Interviewer: The target is a DivIVA domain-containing protein from Actinomycetes: MRTAGSGTGCPERPGIVATFAKTGVWRRGYDIDAVDAFFDKAKKLYQEEELSVELEVEKIRTVAFKLVRNGYDTSEVDHALDRLEQACWQRQRAQVVSGVGSQEWLTRAYESASSLYPRLNRPRGERFRAPNKGQGYKRPEVDDLLDRLALYFDGKGDMSAGEVTNSSFTMTRKSNGYDVAVVDVYLDRASSVLQAVE

The starting binder is a nanobody, numbered sequentially along its chain: EVQLVESGGGLVQPGGSLRLSCAASGYSISDFIMGWYRQAPGKGREFVAAILLGGLTLYADSVKGRFTISRDNSKNTVYLQMNSLRAEDTAVYYCAARTLSERPEDYWGQGTQVTVSS

Backbone model:
């Protein structure tokens, strides 16, 4: 399921950096002040010993910036947002291990369920972005799983959290694949919802 | 504007039953994840139950097997059937609606009191 990458042994810190390449005056990018403000706040919140509710995975996913001339390169900012989301998700997941079935865990699963639906409604091949670098998951294989998940949430068919957790996907060139980090975060969220429902 | 109105609360003896209703107006409940929360005096609001669009349900462990959430889309109403009530179930019960979005919004009812007392 996951890409190879077993070598580090240290928790990855997100690259919370206020500097990205600018697009130049002839192209549009994200508003510099808004991006800097967001990441400055995220850096402070992430450095706290307990992950703040203000730095929830959902809020990172929904942040939006205006497009302006000579703004920050959107690809670089989007990649940094995905890395921040993955890092926050990993910390939340570590906290959840001891709390499966708890009130807090159930509340998070309920709150997460709403975010699963938009991607299920996207056309096949368009559900996730391509990886910025390297390989990605083969799109038809991910789409097949999400189609099954959509049917299950419509009250049709069967699916278990284990099937989602144990899924594996063929790797492919970045232009033909889905970003691994974004897919992995989504599927972990889906697995948590599946564990919580009856 | 979404409006949620709870009803069906009251005083009941331990072991008794109540059925709460949450009538929605302004939007169809079929477009939302619907749920129930409760808040006892001096405590925070806590999750009780939710029902997803396809009918999948989630329950807090403290109410599993005793409470049943359901909905009737034709009446735009969500229900919470509460059986085998205990003193610790005493609380104000709130209906909630959560949008299907990456930027979800929550709408809340005004609440209905449930008191379990001998």
């Amino acid at each position: 399921m996951r890409t190879a990458g077993s070598g580090t042994g240290c928790p990855e810190r997100p690259g919370i950096v206020a500097t990205f390449a600018k697009t130049g005056v002839w192209r549009r990018g994200y508003d510099i002040d808004a991006v800097d403000a967001f990441f400055d706040k995220a850096k402070k919140l992430y450095q706290e010993e307990e992950l703040s509710v203000e730095l929830e995975v959902e809020k990172i996913r929904t942040v939006a910036f205006k497009l302006v001339r000579n703004g920050y390169d959107t690809s670089e900012v989007d990649h940094a947002l995905d890395r921040l989301e993955q890092a926050c998700w990993q910390r939340q997941r570590a906290q959840v291990v001891s709390g499966v079935g708890s009130q807090e865990w159930l509340t998070r699963a309920y709150e997460s369920a709403s975010s699963l639906y938009p991607r299920l409604n996207r056309p096949r091949g368009e559900r996730f972005r391509a990886p910025n670098k390297g390989q990605g998951y083969k799109r038809p294989e991910v789409d097949d799983l999400l189609d099954r998940l959509a049917l299950y949430f419509d009250g049709k068919g069967d699916m278990s959290a284990g099937e989602v957790t144990n899924s594996s996907f063929t790797m492919t060139r970045k232009s033909n694949g889905y970003d691994v980090a974004v897919v992995d975060v989504y599927l972990d969220r889906a697995s948590s919802v599946l564990q919580a429902v009856e | 504007e979404v409006q949620l109105v709870e009803s069906g609360g009251g005083l009941v003896q331990p072991g008794g039953s109540l059925r709460l209703s949450c009538a929605a107006s302004g939007y169809s409940i079929s477009d939302f994840i619907m749920g129930w929360y409760r808040q006892a005096p001096g405590k925070g609001r806590e999750f009780v139950a939710a029902i997803l669009l396809g009918g999948l349900t989630l329950y807090a462990d403290s109410v599993k097997g005793r409470f049943t959430i359901s909905r009737d889309n034709s009446k735009n109403t969500v229900y919470l059937q509460m059986n085998s009530l205990r003193a610790e179930d005493t609380a104000v019960y709130y209906c909630a609606a959560r949008t299907l979005s990456e930027r979800p919004e929550d709408y809340w009812g005004q609440g209905t009191q449930v008191t379990v007392s001998s």

Where do they meet?

Designer: Mainly along the target helix carrying Tyr110, Ser114 and Tyr117, and at patches around its Phe153 and Val197. The binder's CDR2 and CDR3 loops supply most contacts, helped by CDR1 and the framework. All structures and binding outcomes here are computed, not measured.

Interviewer: Binder Leu58 rests against target Tyr110, Ala196 and Val197. Would Leu58Thr be worth keeping?

Designer: No, predicted binding declines sharply, and no reliable pose emerges. Threonine is probably too short and polar for this hydrophobic patch.

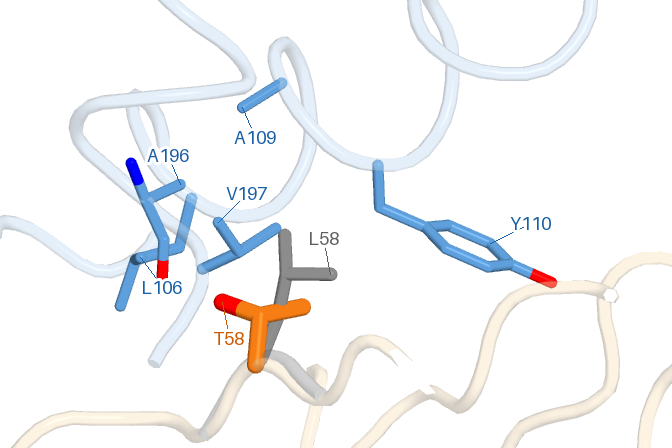
Leu58Thr overlaid on the earlier pose, with the old side chain gray, the new one orange, and target residues including Tyr110, Ala196 and Val197 blue. In every panel, a dashed line is a polar contact in that particular model; the description keeps to bonds found in a majority of the models.

Interviewer: Binder Leu53 contacts target Tyr117. What happens with Leu53Gly?

Designer: Predicted binding deteriorates. Glycine only grazes target Tyr117 and Phe153, suggesting that this position needs a side chain to cover the tyrosine.

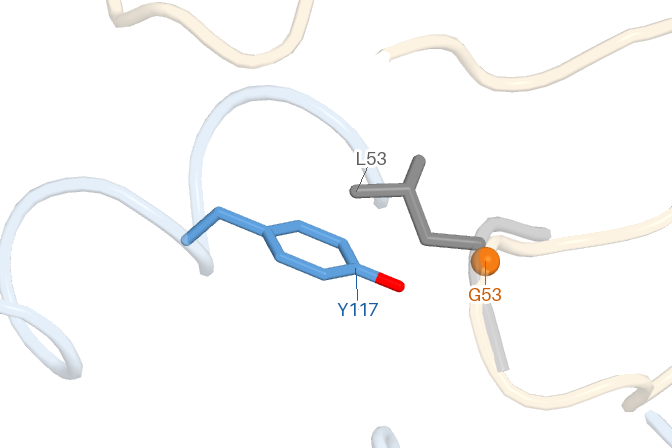
Leu53Gly beside target Tyr117.

Interviewer: Binder Ser101 shares a backbone hydrogen bond with target Ser114. Weaker or stronger with Ser101Leu?

Designer: Weaker, in the prediction. Leucine makes only glancing contacts, and both it and binder Arg98 lack the earlier bonds to Ser114, which may explain the decline.

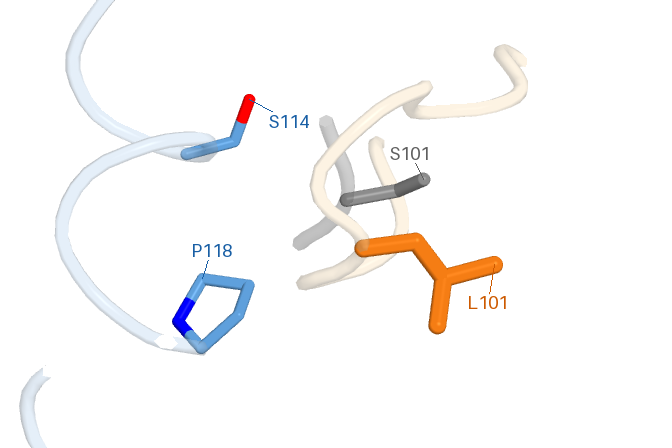
Ser101Leu near target Ser114 and Pro118.

Interviewer: Binder Ala50 touches target Tyr110, and binder Leu53 touches Tyr117. Do Ala50Pro and Leu53Lys together bring stronger binding?

Designer: Yes, stronger binding is predicted, and this design becomes the current lead. Proline reaches target Leu106 as well as Tyr110, while lysine stays against Tyr117 and adds a hydrogen bond involving the backbone. Either could improve the fit, so neither gets sole credit.

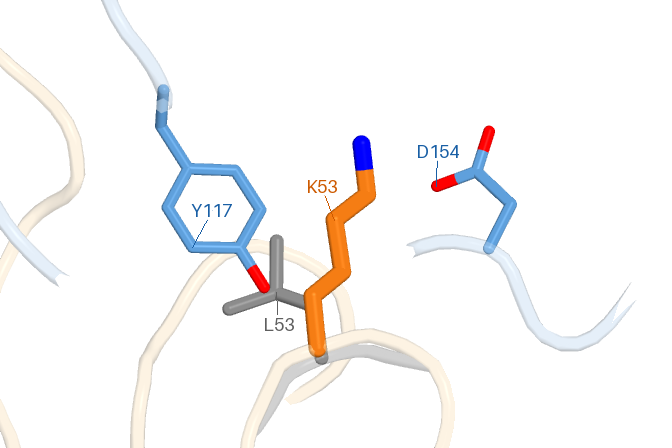
Leu53Lys near target Tyr117 and Asp154.

Interviewer: Binder Gly54 bonds backbone to backbone with target Phe153. Is Gly54Thr worth adopting?

Designer: No, computed binding falls steeply, with no dependable pose. A branched side chain probably crowds the close approach of the backbones.

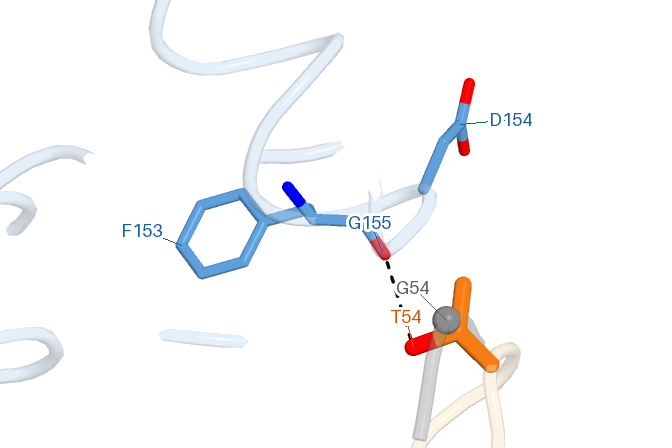
Gly54Thr beside target Phe153, Asp154 and Gly155.

Interviewer: Binder Ile33 lies against target Tyr110, Ser114 and Tyr117. What does Ile33Trp do to binding?

Designer: It is expected to deteriorate greatly. No convincing complex forms, perhaps because tryptophan is too bulky to fit against the helix.

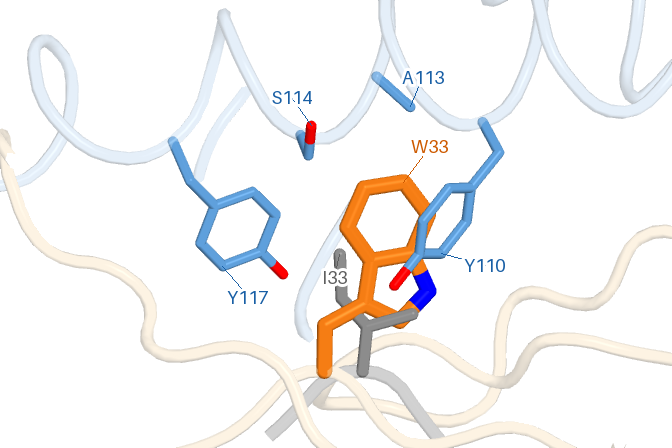
Ile33Trp among target Tyr110, Ala113, Ser114 and Tyr117.

Interviewer: Binder Glu102 touches target Pro118 and forms a salt bridge with Arg122. Weaker or stronger with Glu102Tyr?

Designer: Neither, as modelled, so the current lead stays. Tyrosine keeps the proline contact without the salt bridge, suggesting that this charge pair is dispensable.

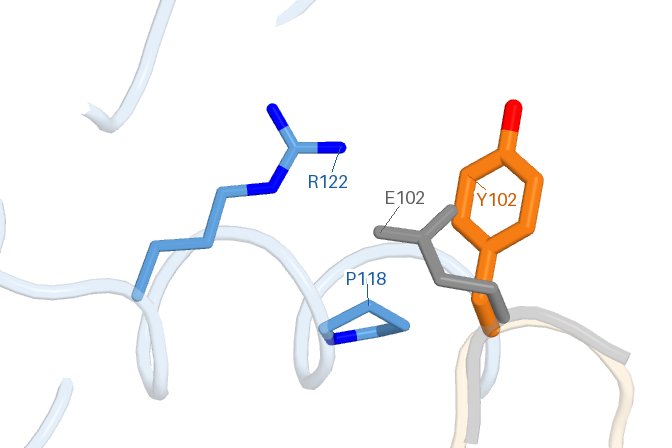
Glu102Tyr near target Pro118 and Arg122.

Interviewer: Binder Leu52 contacts target Ala113 and Phe153, while binder Ile33 meets the Tyr110 helix. Do Ile33Thr and Leu52Phe improve on the current lead?

Designer: No, predicted binding weakens. Threonine retains only target Tyr110, and phenylalanine trades Phe153 for Tyr110. Lost packing at either position could be responsible.

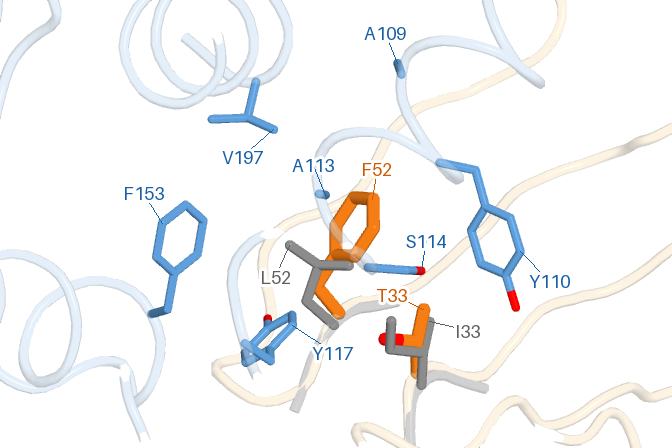
Ile33Thr and Leu52Phe with target residues including Tyr110, Ala113, Tyr117 and Phe153.

Interviewer: Binder Leu58 now touches target Leu106, Ala109, Tyr110, Ala196 and Val197, while binder Ser101 just brushes Pro118. Would Leu58Ala with Ser101Asp be worth keeping?

Designer: No, modelled binding declines. Alanine scarcely reaches the hydrophobic patch, and aspartate remains peripheral. The shorter residue 58 is the likelier cause, given Leu58Thr, though this pair cannot establish that.

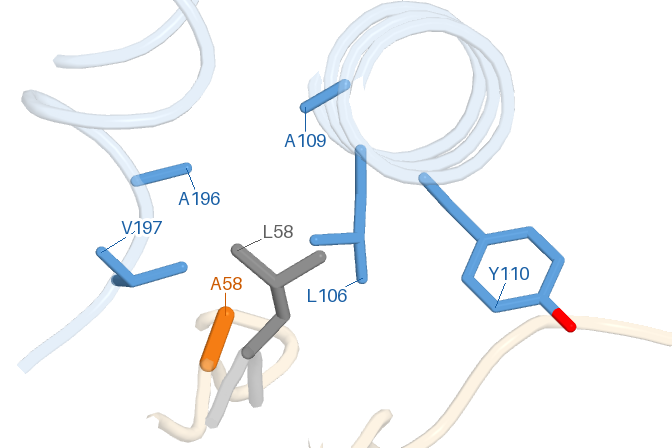
Leu58Ala facing target Leu106, Ala109, Tyr110, Ala196 and Val197.

Interviewer: Binder Leu52 sits against target Ala113 and Phe153. What happens with Leu52Ile?

Designer: Predicted binding deteriorates markedly. Isoleucine keeps Ala113 but loses Phe153, and binder Thr57 and Tyr59 lose their hold on target Glu198. Branching nearer the backbone may disturb this whole stretch of CDR2.

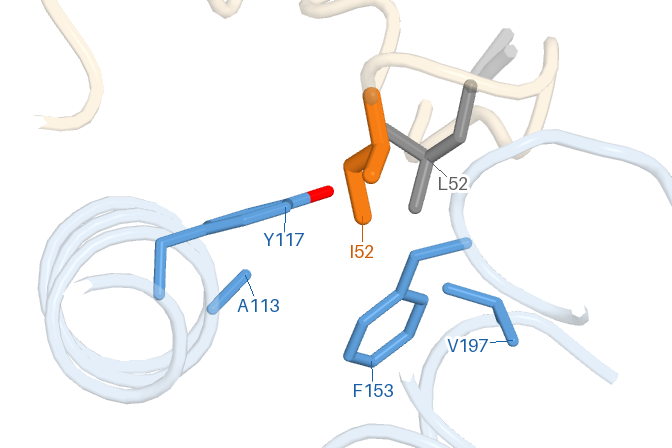
Leu52Ile near target Ala113, Tyr117, Phe153 and Val197.

Interviewer: Binder Leu56 nestles against target Tyr152, Phe153 and Val197. Weaker or stronger with Leu56Gln?

Designer: Much stronger, by prediction, making this the current lead. Glutamine preserves those contacts and adds a hydrogen bond to the backbone of Tyr152. It seems long enough to pack while its amide satisfies a polar group that leucine cannot.

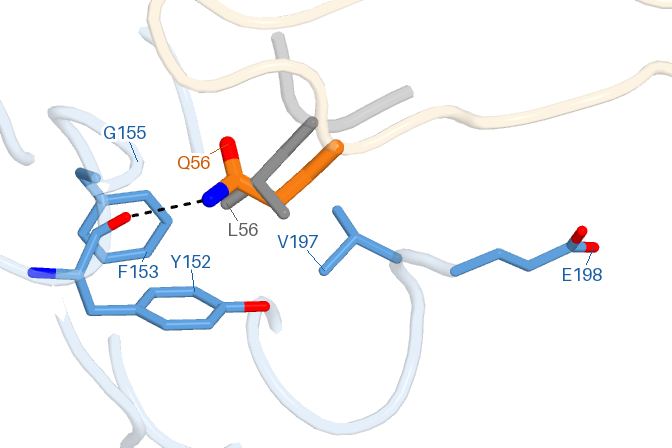
Leu56Gln with target residues including Tyr152, Phe153 and Val197.

Interviewer: Binder Gln56 now has that packing and hydrogen bond. Does Gln56Ala bring stronger binding?

Designer: No, computed binding weakens. Alanine holds only target Val197, supporting the idea that reaching Tyr152 and Phe153 matters.

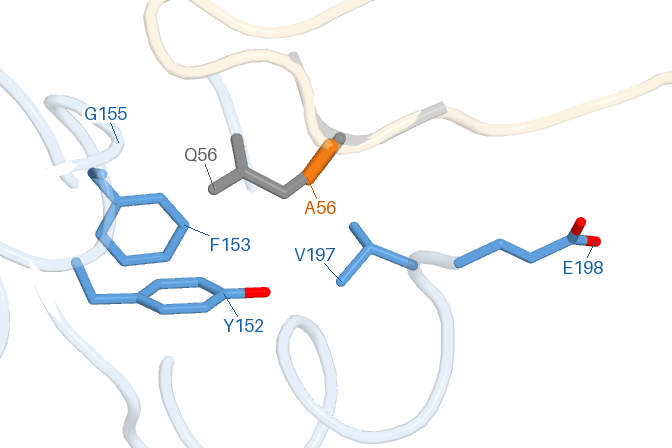
Gln56Ala with target residues including Tyr152, Phe153 and Val197.

Interviewer: Binder Ile33 contacts target Tyr110, Ser114 and Tyr117, and binder Tyr59 leans on target Glu198. Are Ile33Arg and Tyr59Leu worth adopting together?

Designer: No, predicted binding drops heavily, leaving no trustworthy pose. A long, charged residue 33 may fit poorly against the helix, although the other substitution could contribute.

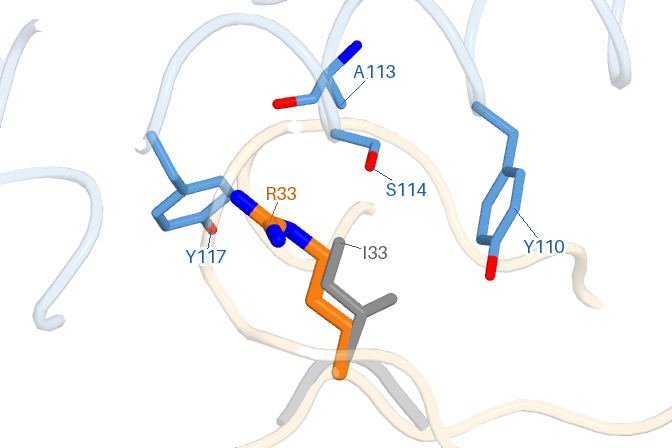
Ile33Arg overlaid on the earlier pose, near target Tyr110, Ala113, Ser114 and Tyr117.

Interviewer: Binder Thr57 shares a backbone hydrogen bond with target Glu198. Binder Arg98 lies against target Tyr110, hydrogen bonds to it and Ser114, and pairs with Glu111. What happens with Thr57Asn plus Arg98Tyr?

Designer: Binding is predicted to deteriorate severely, and the binder's placement becomes uncertain. Tyrosine probably cannot reproduce arginine's charged network, but its effect is not separable from asparagine's.

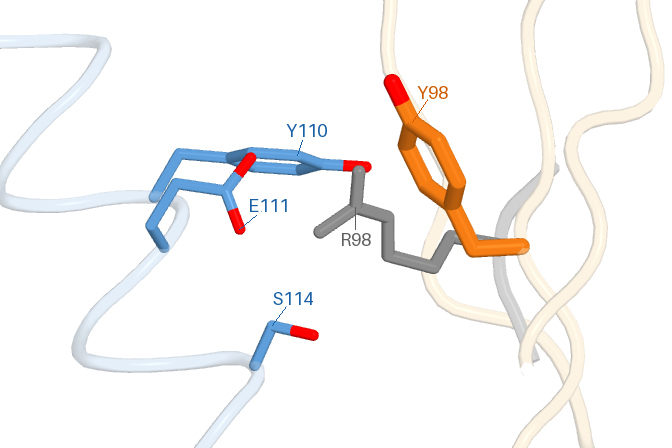
Arg98Tyr overlaid on the earlier pose, near target Tyr110, Glu111 and Ser114.

Interviewer: Binder Leu100 contacts target Tyr117, and binder Asp106 skims target Tyr110. Weaker or stronger with Leu100Tyr and Asp106Glu?

Designer: Far weaker, as modelled. The new tyrosine still meets Tyr117, while glutamate finds no steady partner. The pose shifts, and binder Ile33 loses both target tyrosines. Added bulk may displace the binder, though either substitution could be the cause.

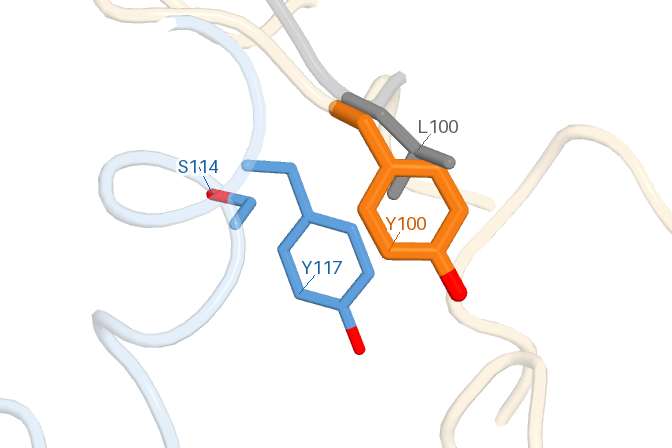
Leu100Tyr near target Ser114 and Tyr117, with the old binder overlaid on the new pose.

Interviewer: Binder Arg98 engages target Tyr110, Glu111 and Ser114, and binder Leu100 covers Tyr117. Do Arg98Ala and Leu100Ile beat the current lead?

Designer: No, predicted binding weakens greatly. Isoleucine keeps Tyr117, but alanine hardly reaches Tyr110. Losing arginine's network is a plausible explanation, although that substitution is not isolated.

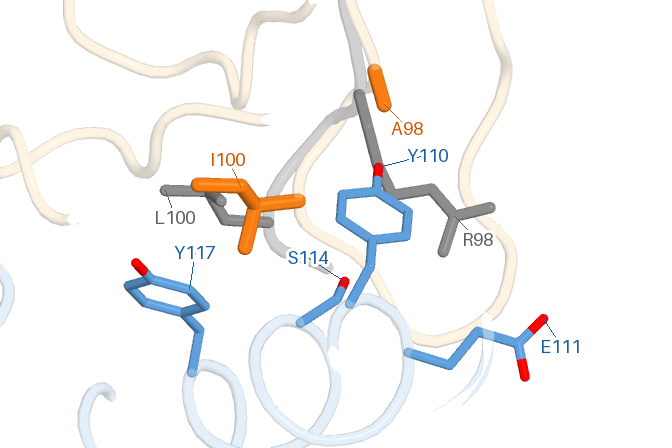
Arg98Ala and Leu100Ile along target Tyr110, Glu111, Ser114 and Tyr117.

Interviewer: Binder Leu52 meets target Ala113 and Phe153, and binder Tyr59 meets Glu198. Would Leu52Phe with Tyr59Arg be worth keeping?

Designer: No, computed binding declines, despite a salt bridge from arginine to Glu198. Phenylalanine gains target Tyr110 and Val197 but loses Phe153. Each replacement of Leu52 shares that loss, which suggests it matters.

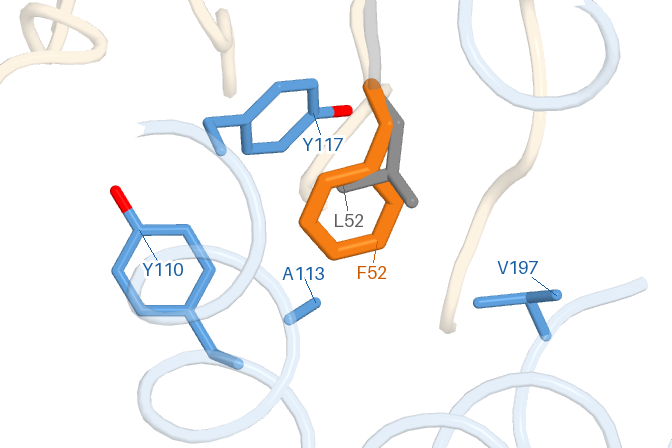
Leu52Phe near target Tyr110, Ala113, Tyr117 and Val197, with the old binder overlaid on the new pose.

Interviewer: Binder Gly54 bonds to the backbone of target Phe153, and binder Tyr59 rests on Glu198. What happens with Gly54Ser plus Tyr59Trp?

Designer: Predicted binding deteriorates sharply. Serine keeps the backbone bond and touches Phe153, while tryptophan leaves Glu198. Binder Leu52 loses target Ala113 and Phe153, and binder Gln56 loses its bond to Tyr152. Either substitution may unsettle the loop.

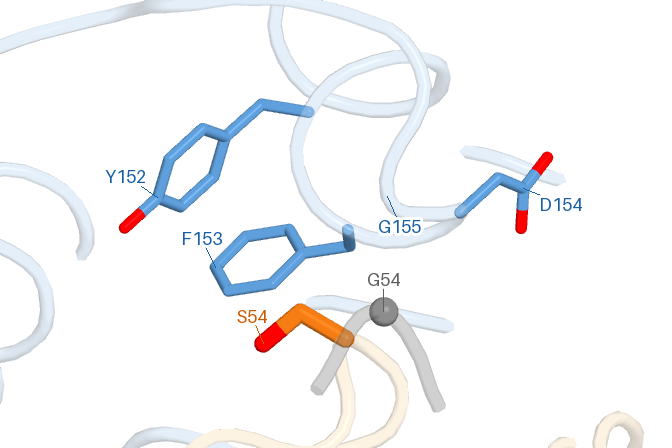
Gly54Ser beside target Tyr152, Phe153, Asp154 and Gly155.

Interviewer: Which design is best overall?

Designer: The one carrying Ala50Pro, Leu53Lys and Leu56Gln, which has a confidently modelled interface and is predicted to bind far better than the start: EVQLVESGGGLVQPGGSLRLSCAASGYSISDFIMGWYRQAPGKGREFVAPILKGGQTLYADSVKGRFTISRDNSKNTVYLQMNSLRAEDTAVYYCAARTLSERPEDYWGQGTQVTVSS

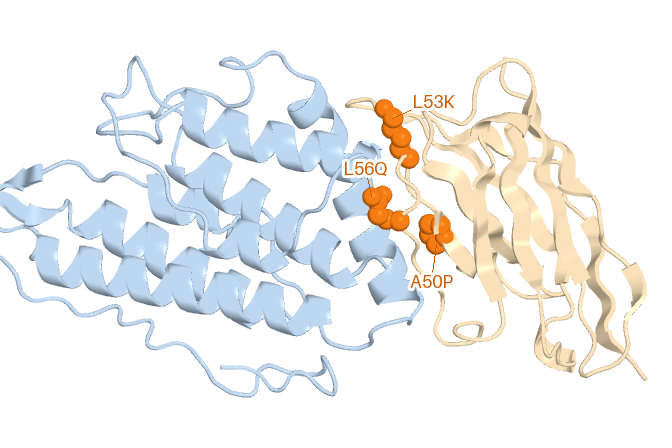
The whole final complex, with the target pale blue, the binder pale orange, and the Ala50Pro, Leu53Lys and Leu56Gln side chains as orange spheres.

Interviewer: What does this target want from a binder?

Designer: The predictions favor a closely fitted CDR2: leucine at 52 to reach target Phe153, glycine at 54 where the backbones meet, and leucine at 58 for the hydrophobic patch around target Val197. The clearest gain is glutamine at 56, which combines packing with a hydrogen bond to the backbone of target Tyr152. Binder Pro50 and Lys53 are favored as a pair, with the lysine forming a salt bridge to target Asp154 in the final complex.

Along the target's Tyr110 helix, they favor the binder's moderately sized, hydrophobic Ile33 and Leu100, and its positively charged, hydrogen-bonding Arg98. Binder position 102 appears more tolerant. They argue against great bulk at 33, reshaping 52, removing the side chain at 53, adding one at 54, shortening 56 or 58, and placing leucine at 101.